# Mutating a minibinder against the SM-20-related protein

The target was the SM-20-related protein of Bdellovibrio.

Target sequence: MNTGIRGDFTLWLEQDTGSDLQKQFLAELEILRQKLNKNFYLGLQRFESHFALYPPGGGYDKHIDNHRGSGARRITFILYLNAHWQKGDGGELSLYSPEDENLLLAQVQPRLGTFVLFRSDLFPHQVEKSHSPRLSLTGWFRNDAS

Starting binder: MKIRVFPRKDKGGKPKEKSVPIPNPEKEKDKIEKMSLEDRFKLALRIIQIGIEVAIEILKEYADDDDDFIISLTEED

Modelled complex:
């Protein structure tokens, strides 16, 4: 259980293992990787993903993925799976400006059918405290060979 | 479906936004609430596939100037 600055449980997905549904998701990510490379020349080589479950009271303090030192994670993606998410349940993803970390650009409810995609090393973001269990598939497209 | 794109450099002061109709069973909210996890996941994948194409087209208006972005796809308006 990782509850430090990140109050969630994680379960990593491996390629070519898991249910048919998980394989379908991974196939869509591969298509997305190719489209991003074709249209934006990002050099994305692979991806990694995991389920993240935030229990009630959980959240994730403001941070930047791969902060300082520019890791291999280039693009963050998040797929939300919560069918009954209402205003007041918390759990919003708050995304801030790379140029002013106090400027809120977007606040996204973690409802079923919401998908978010952003540059991993540029946008400060946080997960507001949830008042209900909050499920997502979160991951990164990476530009390293392995 | 609402598609919002926030490029890093805000030249107009607001995100680019587009709404796209999706053929869906969701004209009844109740049906979404009764979907199994598998069905919910399949709906989400269809939304991603359609929405990403539109989001990429929006981002191409910013191509070469600014490849930094946030894309948000939301099933509801």
């Amino acid at each position: 259980m990782n509850t430090g600055i990140r109050g969630d449980f994680t379960l990593w997905l491996e390629q070519d293992t898991g249910s048919d549904l998980q394989k379908q998701f991974l196939a869509e990510l591969e298509i997305l990787r190719q489209k991003l490379n074709k249209n934006f020349y990002l050099g994305l080589q692979r991806f990694e993903s995991h389920f993240a479950l935030y229990p009630p009271g959980g959240g994730y303090d403001k941070h930047i993925d791969n902060h300082r030192g520019s890791g291999a994670r280039r693009i963050t993606f998040i797929l939300y799976l919560n069918a009954h998410w209402q205003k007041g349940d918390g759990g919003e993803l708050s995304l801030y400006s790379p140029e002013d970390e106090n400027l809120l650009l977007a606040q996204v409810q973690p409802r079923l059918g919401t998908f978010v995609l952003f540059r991993s090393d540029l946008f400060p973001h946080q997960v507001e405290k949830s008042h209900s269990p909050r499920l997502s598939l979160t991951g990164w497209f990476r530009n390293d060979a392995s | 479906m609402k598609i919002r794109v926030f490029p890093r450099k805000d030249k107009g002061g607001k995100p680019k936004e587009k709404s796209v109709p999706i053929p869906n069973p969701e004209k009844e909210k109740d049906k979404i609430e009764k979907m199994s996890l598998e069905d919910r996941f399949k709906l989400a994948l269809r939304i991603i596939q359609i929405g990403i194409e539109v989001a990429i087209e929006i981002l191409k208006e910013y191509a070469d100037d600014d490849d930094d972005f946030i894309i948000s796809l939301t099933e509801e308006d």

Every structure and binding outcome here was computed, with nothing measured in the laboratory.

## The helix and the edge strand

The first mutant changed the binder's helix with F41Y, L45R and I56R. Phe41 had rested on the target's Leu21, Phe25, Leu79 and Leu137, Leu45 on its Gln24, Phe25 and Glu28, and Ile56 on its Asn39 and Phe40. Predicted binding was far weaker, and the starting design remained the incumbent. No reliable placement emerged, probably because polar and charged groups suited this largely oily surface poorly.

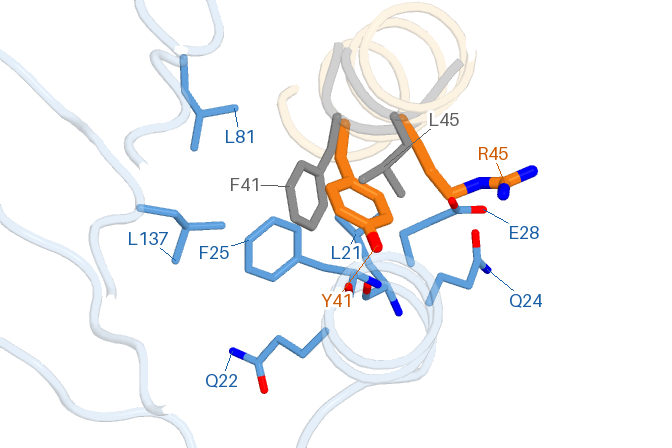
F41Y and L45R, overlaid on the earlier pose near the target's Leu21, Phe25 and Glu28, with old side chains gray, new ones orange and target residues blue. These views use one predicted model apiece and draw its polar contacts as dashes; some don't hold up in repeat predictions, and the text doesn't count them.

Next came the loop mutations I32P and D64G, with S72T in the binder's edge strand, which paired with a target strand. Ile32 had grazed the target's Ala83 and Leu112, Ser72 had grazed its Val108 and Phe115, and Asp64 had no lasting partner. The mutant was predicted to bind more tightly and became the incumbent. Thr72 settled against the target's Val108 and Val116, while Pro32 and Gly64 made only faint contact. Threonine's extra methyl and preference for strands may have contributed.

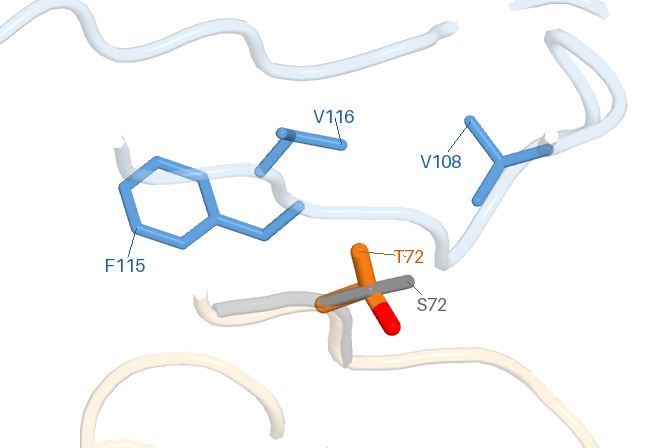
S72T beside the target's Val108, Phe115 and Val116.

## The loops around the core

R8E, E33M, L37V and T74V followed. Arg8 had formed a salt bridge with the target's Glu99, and Glu33 a hydrogen bond with its His84. Leu37 had no steady partner, and Thr74 brushed the target's Gly113 and Thr114. By the model, this mutant was much less likely to bind. Glu8 left the interface, Met33 lost the hydrogen bond, and both valines made only glancing contact. Charge repulsion from the target's Glu99 was one plausible cause.

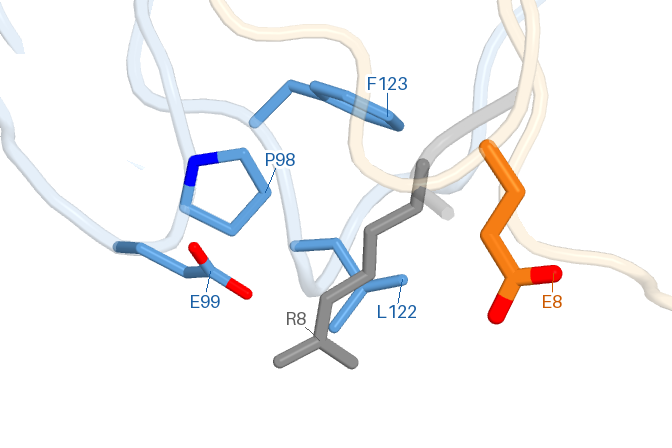
R8E near the target's Pro98, Glu99 and Leu122.

Another mutant combined E33K, R40N, F41I and T72E. Glu33 had bonded to the target's His84 and Arg40 to its Leu81 backbone, while Phe41 lay against its Leu21, Phe51, Leu81 and Leu137, and Thr72 against its Val108 and Val116. Predicted binding was reduced. Both hydrogen bonds vanished, Ile41 kept only the target's Leu21, and Glu72 only its Val108. Any of these losses could have mattered.

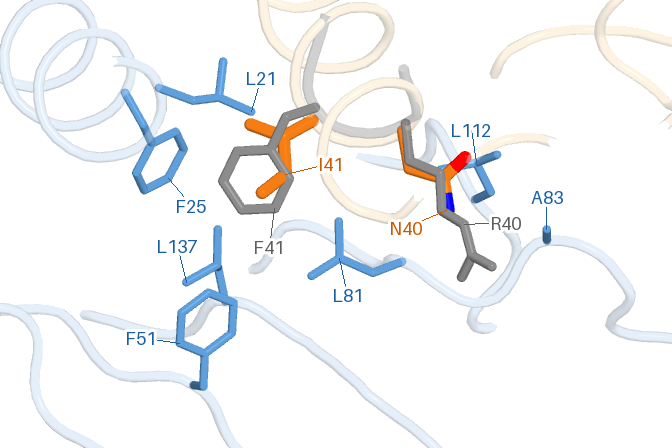
F41I and R40N near the target's Leu21, Phe51, Leu81 and Leu112.

F6Y, D68T and D77G were then tried. Phe6 had leaned on the target's Leu105 and Ala106, Asp68 had paired with its Arg119, and Asp77 had been free. Predicted binding was essentially unchanged, so the incumbent stayed. Tyr6 kept the same partners and Gly77 stayed free. Thr68 still touched the target's Leu122 but lost the salt bridge, which therefore seemed dispensable.

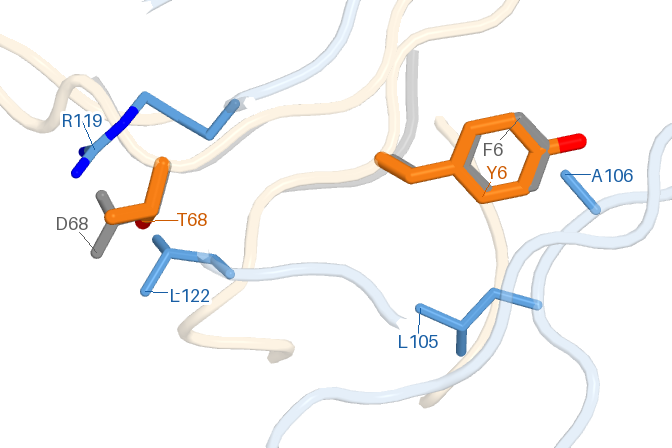
D68T and F6Y with the target's Arg119, Leu122, Leu105 and Ala106.

The next set was G12D, A44G and D67P. Gly12 had no regular contact, and Ala44 lay on the target's Leu79. Asp67 had touched the target's Phe40 and Leu42 and held its Arg119 through both a salt bridge and a backbone hydrogen bond. Predicted binding was stronger, and all three mutations were carried forward. Pro67 kept the target's Leu42 and the hydrogen bond, Gly44 only grazed its Leu79, and Asp12 stayed clear. These contacts did not explain the gain, although proline might have stiffened the loop.

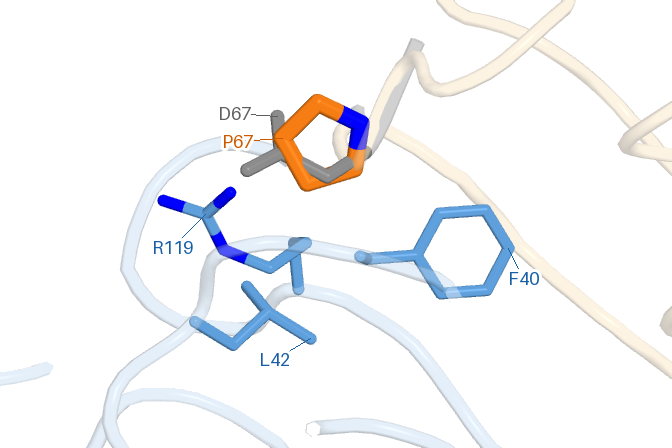
D67P beside the target's Phe40, Leu42 and Arg119.

E38P, P67W and L73N came next. Glu38 had rested on the target's Leu21, Pro67 had bonded to its Arg119, and Leu73 had met its Phe115 through both backbone and side chain. The combination was expected to hurt binding badly. Trp67 reached the target's Phe40 and Ile75 without that bond, Asn73 lost its Phe115, and Pro38 hardly touched its Leu21. Disrupted strand pairing was a likely cause, since asparagine is poor at both forming strands and covering aromatic rings.

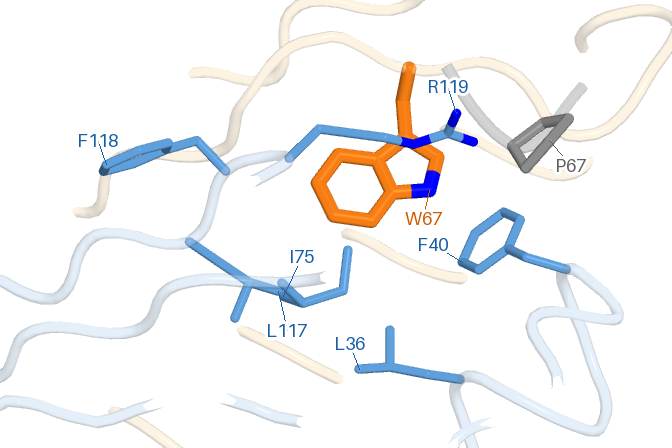
P67W near the target's Phe40, Ile75 and Arg119, with the old binder overlaid on the new pose.

## The helix face and its neighbors

R8L, L45Y and L59R replaced the partner of the target's Glu99, the leucine on its Gln24, Phe25 and Glu28, and the leucine on its Phe40, respectively. The mutant was predicted to bind far more weakly. Leu8 disengaged, Tyr45 shifted toward the target's Leu32, and Arg59 gained a hydrogen bond to its Asn39 backbone. The binder's unmutated Ile52 also left the target's Phe115, suggesting that the bulkier residues had nudged the helix.

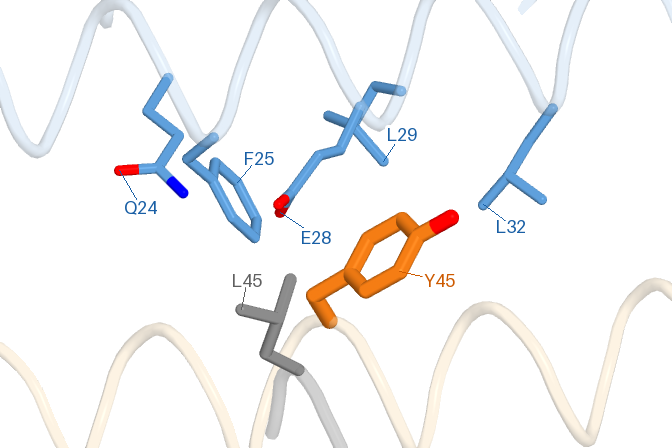
L45Y among the target's Gln24, Phe25, Glu28 and Leu32.

I56G came with D68E and E75D. Ile56 had covered the target's Asn39 and Phe40, Asp68 had paired with its Arg119, and Glu75 lay on its Gly113. Predicted binding was weaker. Gly56 only skimmed the target's Phe40, Glu68 lost the salt bridge, and Asp75 added a backbone bond with its Gly113. Because losing that bridge had been tolerated before, the missing isoleucine side chain was the likelier culprit.

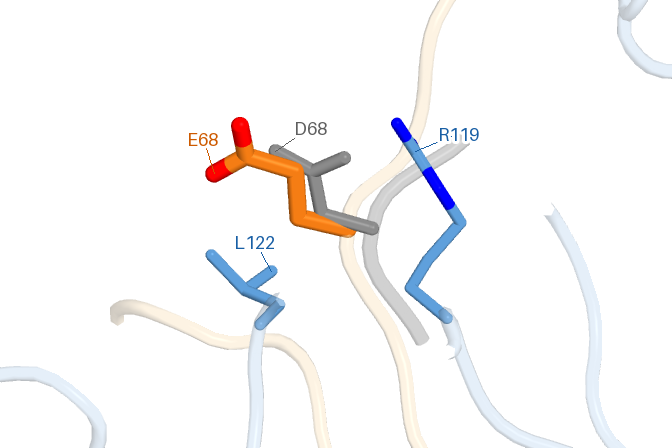
D68E beside the target's Arg119 and Leu122.

The following mutant carried R40Q, D65N and F69H. Arg40 had bonded to the target's Leu81 backbone, and Asp65 had brushed its Asn39 and Phe40. Phe69, in the edge strand, had sat against the target's Phe40, Ile75 and Leu117 and paired with its Arg119 backbone. Predicted binding fell sharply. Gln40 bonded to the backbone of the target's Asn82 and Ala83, and Asn65 to that of its Tyr41, but His69 lost its close packing and backbone bond. The new hydrogen bonds apparently could not replace an aromatic anchor.

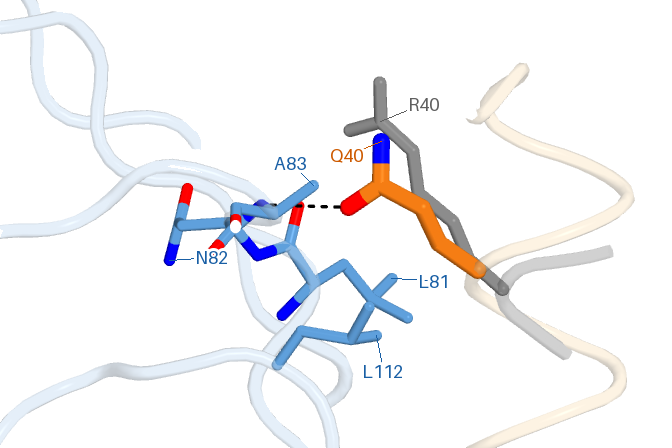
R40Q near the target's Leu81, Asn82, Ala83 and Leu112.

R8N, R40W and I48L altered the two arginines, which had held the target's Glu99 and Leu81, and an isoleucine resting on its Phe25 and Phe115. The model made this mutant less likely to bind. Leu48 kept both rings, but Asn8 formed no salt bridge and Trp40 merely grazed the target's Leu112. The arginines' lost polar contacts were the more evident cost.

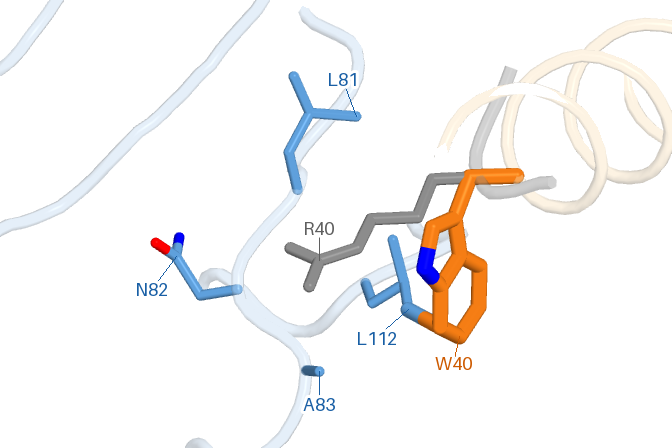
R40W near the target's Leu81, Ala83 and Leu112.

G44E, I48E and D65E introduced glutamates. Gly44 had lain just off the target's Leu79, Ile48 on its Phe25 and Phe115, and Asp65 loosely by its Asn39 and Phe40. Predicted binding was greatly reduced, and no trustworthy arrangement of the complex appeared. Positions 44 and 48 faced hydrophobic residues, where a carboxylate would probably shed its water without finding a partner.

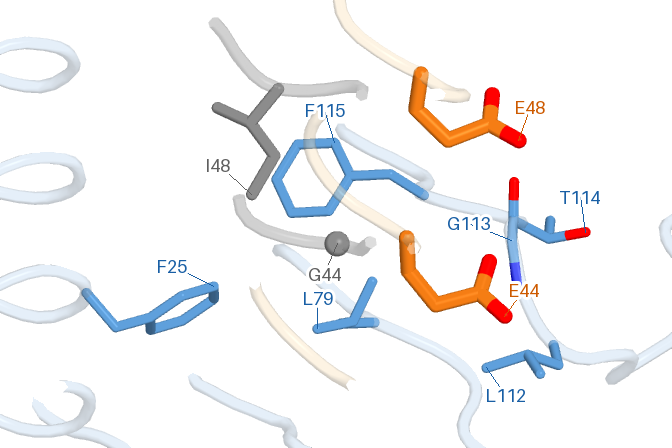
I48E and G44E, overlaid on the earlier pose near the target's Phe25, Leu79 and Phe115.

## The rim and the hydrophobic patches

P32I, P67G and T74S were tested together. Pro32 had grazed the target's Ala83, Pro67 had contacted its Leu42 and Arg119, and Thr74 had brushed its Gly113 and Thr114. Predicted binding stayed about level, and the incumbent was kept. Ile32 and Ser74 remained peripheral, while Gly67 lost the packing but preserved the backbone bond. That bond, rather than proline's stiffness, may have been what mattered at position 67.

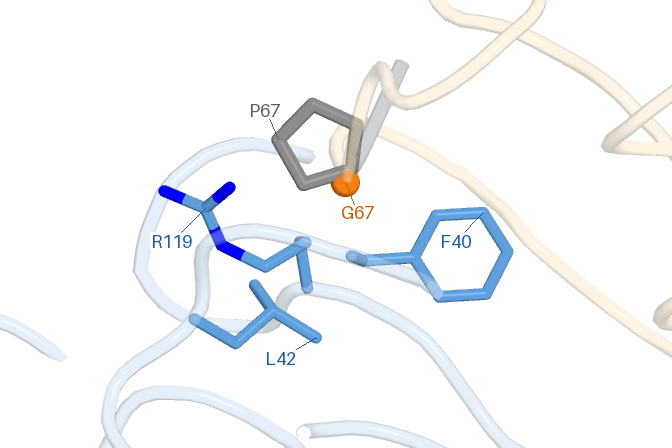
P67G beside the target's Phe40, Leu42 and Arg119.

F41L, I70V and I71F all preserved hydrophobicity. Phe41 had touched the target's Leu21, Phe51, Leu79 and Leu137, Ile70 its Leu95, Phe118 and Phe123, and Ile71 its Leu117. The mutations were expected to hurt binding. Leu41 traded the target's Leu79 and Leu137 for its Leu81, while Val70 and Phe71 kept their partners. Subtle differences in fit may have been responsible, but the contacts singled out no cause.

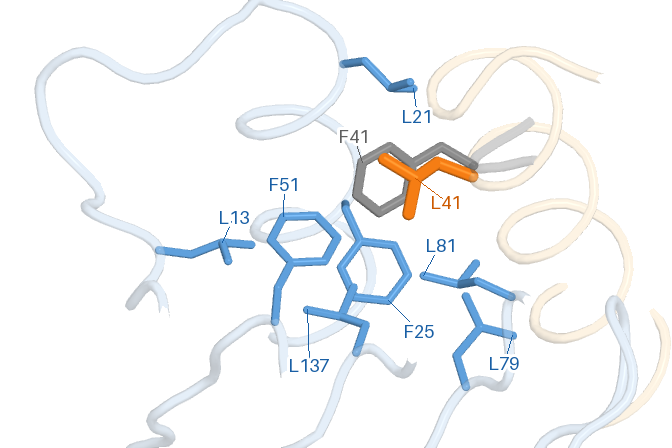
F41L among the target's Leu21, Phe51, Leu79, Leu81 and Leu137.

F41I was then combined with D65G, D66S and E75L. Phe41 had occupied the same hydrophobic patch, both aspartates had skimmed the target's Phe40, and Glu75 lay on its Gly113. Predicted binding improved, making this mutant the incumbent. Ile41 retained the target's Leu21, Phe51 and Leu137, and the loop contacts changed little. Since F41I had also appeared in a mutant predicted to be weaker, its effect may have depended on context, or the gain may have come from removing three acidic side chains.

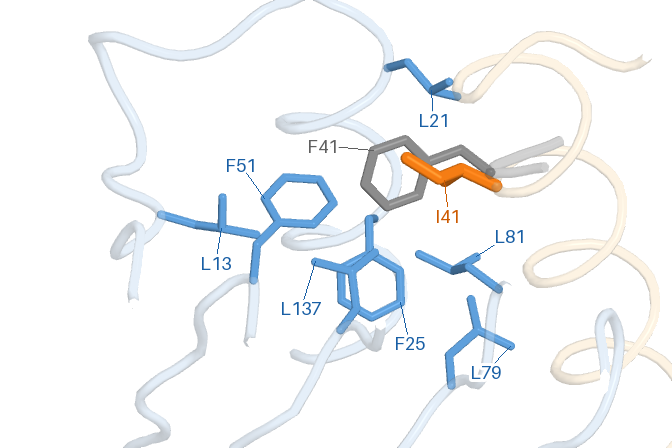
F41I among the target's Leu21, Phe51, Leu79 and Leu137.

L37F, G44D, I52V and L59F all fell in the helix. Leu37 had touched the target's Phe51, Gly44 had grazed its Leu79, Ile52 lay on its Leu32 and Phe115, and Leu59 on its Phe40. The mutant was predicted to bind more weakly. Val52 and Phe59 kept their partners, but Phe37 moved to the target's Leu81 and Leu112, and Asp44 made little contact. The binder's Arg40 lost its hydrogen bond, perhaps crowded out by Phe37 or diverted by Asp44.

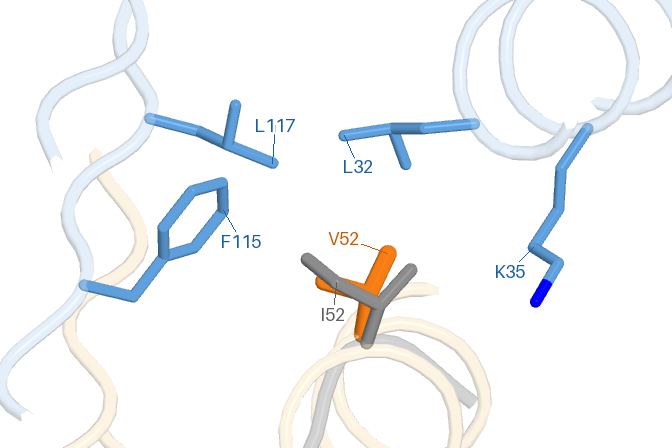
I52V near the target's Leu32, Phe115 and Leu117.

## What the predictions favored

The best design carried G12D, I32P, F41I, A44G, D64G, D65G, D66S, D67P, S72T and E75L. It had a confidently modelled interface and was predicted to bind far more tightly than the start.

Final binder: MKIRVFPRKDKDGKPKEKSVPIPNPEKEKDKPEKMSLEDRIKLGLRIIQIGIEVAIEILKEYAGGSPDFIITLTLED

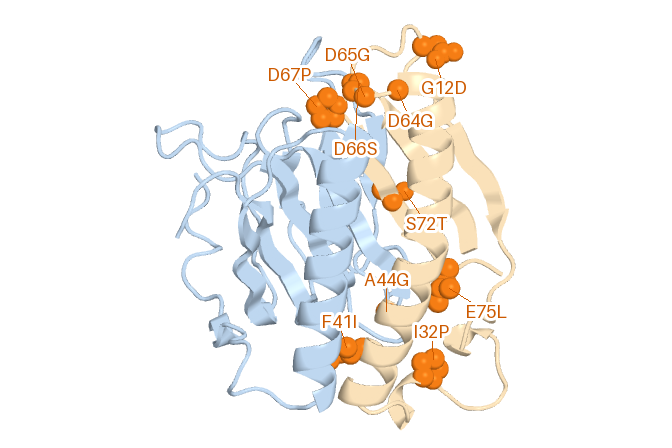
The final complex, with the target pale blue, the binder pale orange and side chains that differ from the start as orange spheres.

Because mutations came in groups, each preference was an inference. The predictions favored a hydrophobic helix face: binder Ile41, Leu45, Ile48, Ile52, Ile56 and Leu59, covering the target's Leu21, Phe25, Leu32, Phe40, Phe51 and Phe115, with a tiny residue at binder position 44. They also favored an edge strand paired with the target's Phe115, Leu117 and Arg119, carrying aromatic Phe69, aliphatic Ile70, Ile71 and Leu73, and beta-branched Thr72.

At the rim, they favored binder Arg8 for the target's Glu99, Glu33 for its His84 and Arg40 for its Leu81 backbone, along with a compact, largely uncharged binder loop at positions 64 to 67. They disfavored charges or glycine in place of the helix's hydrophobic side chains, acids at position 44, polar residues at 69 or 73, and a bulky residue at 67.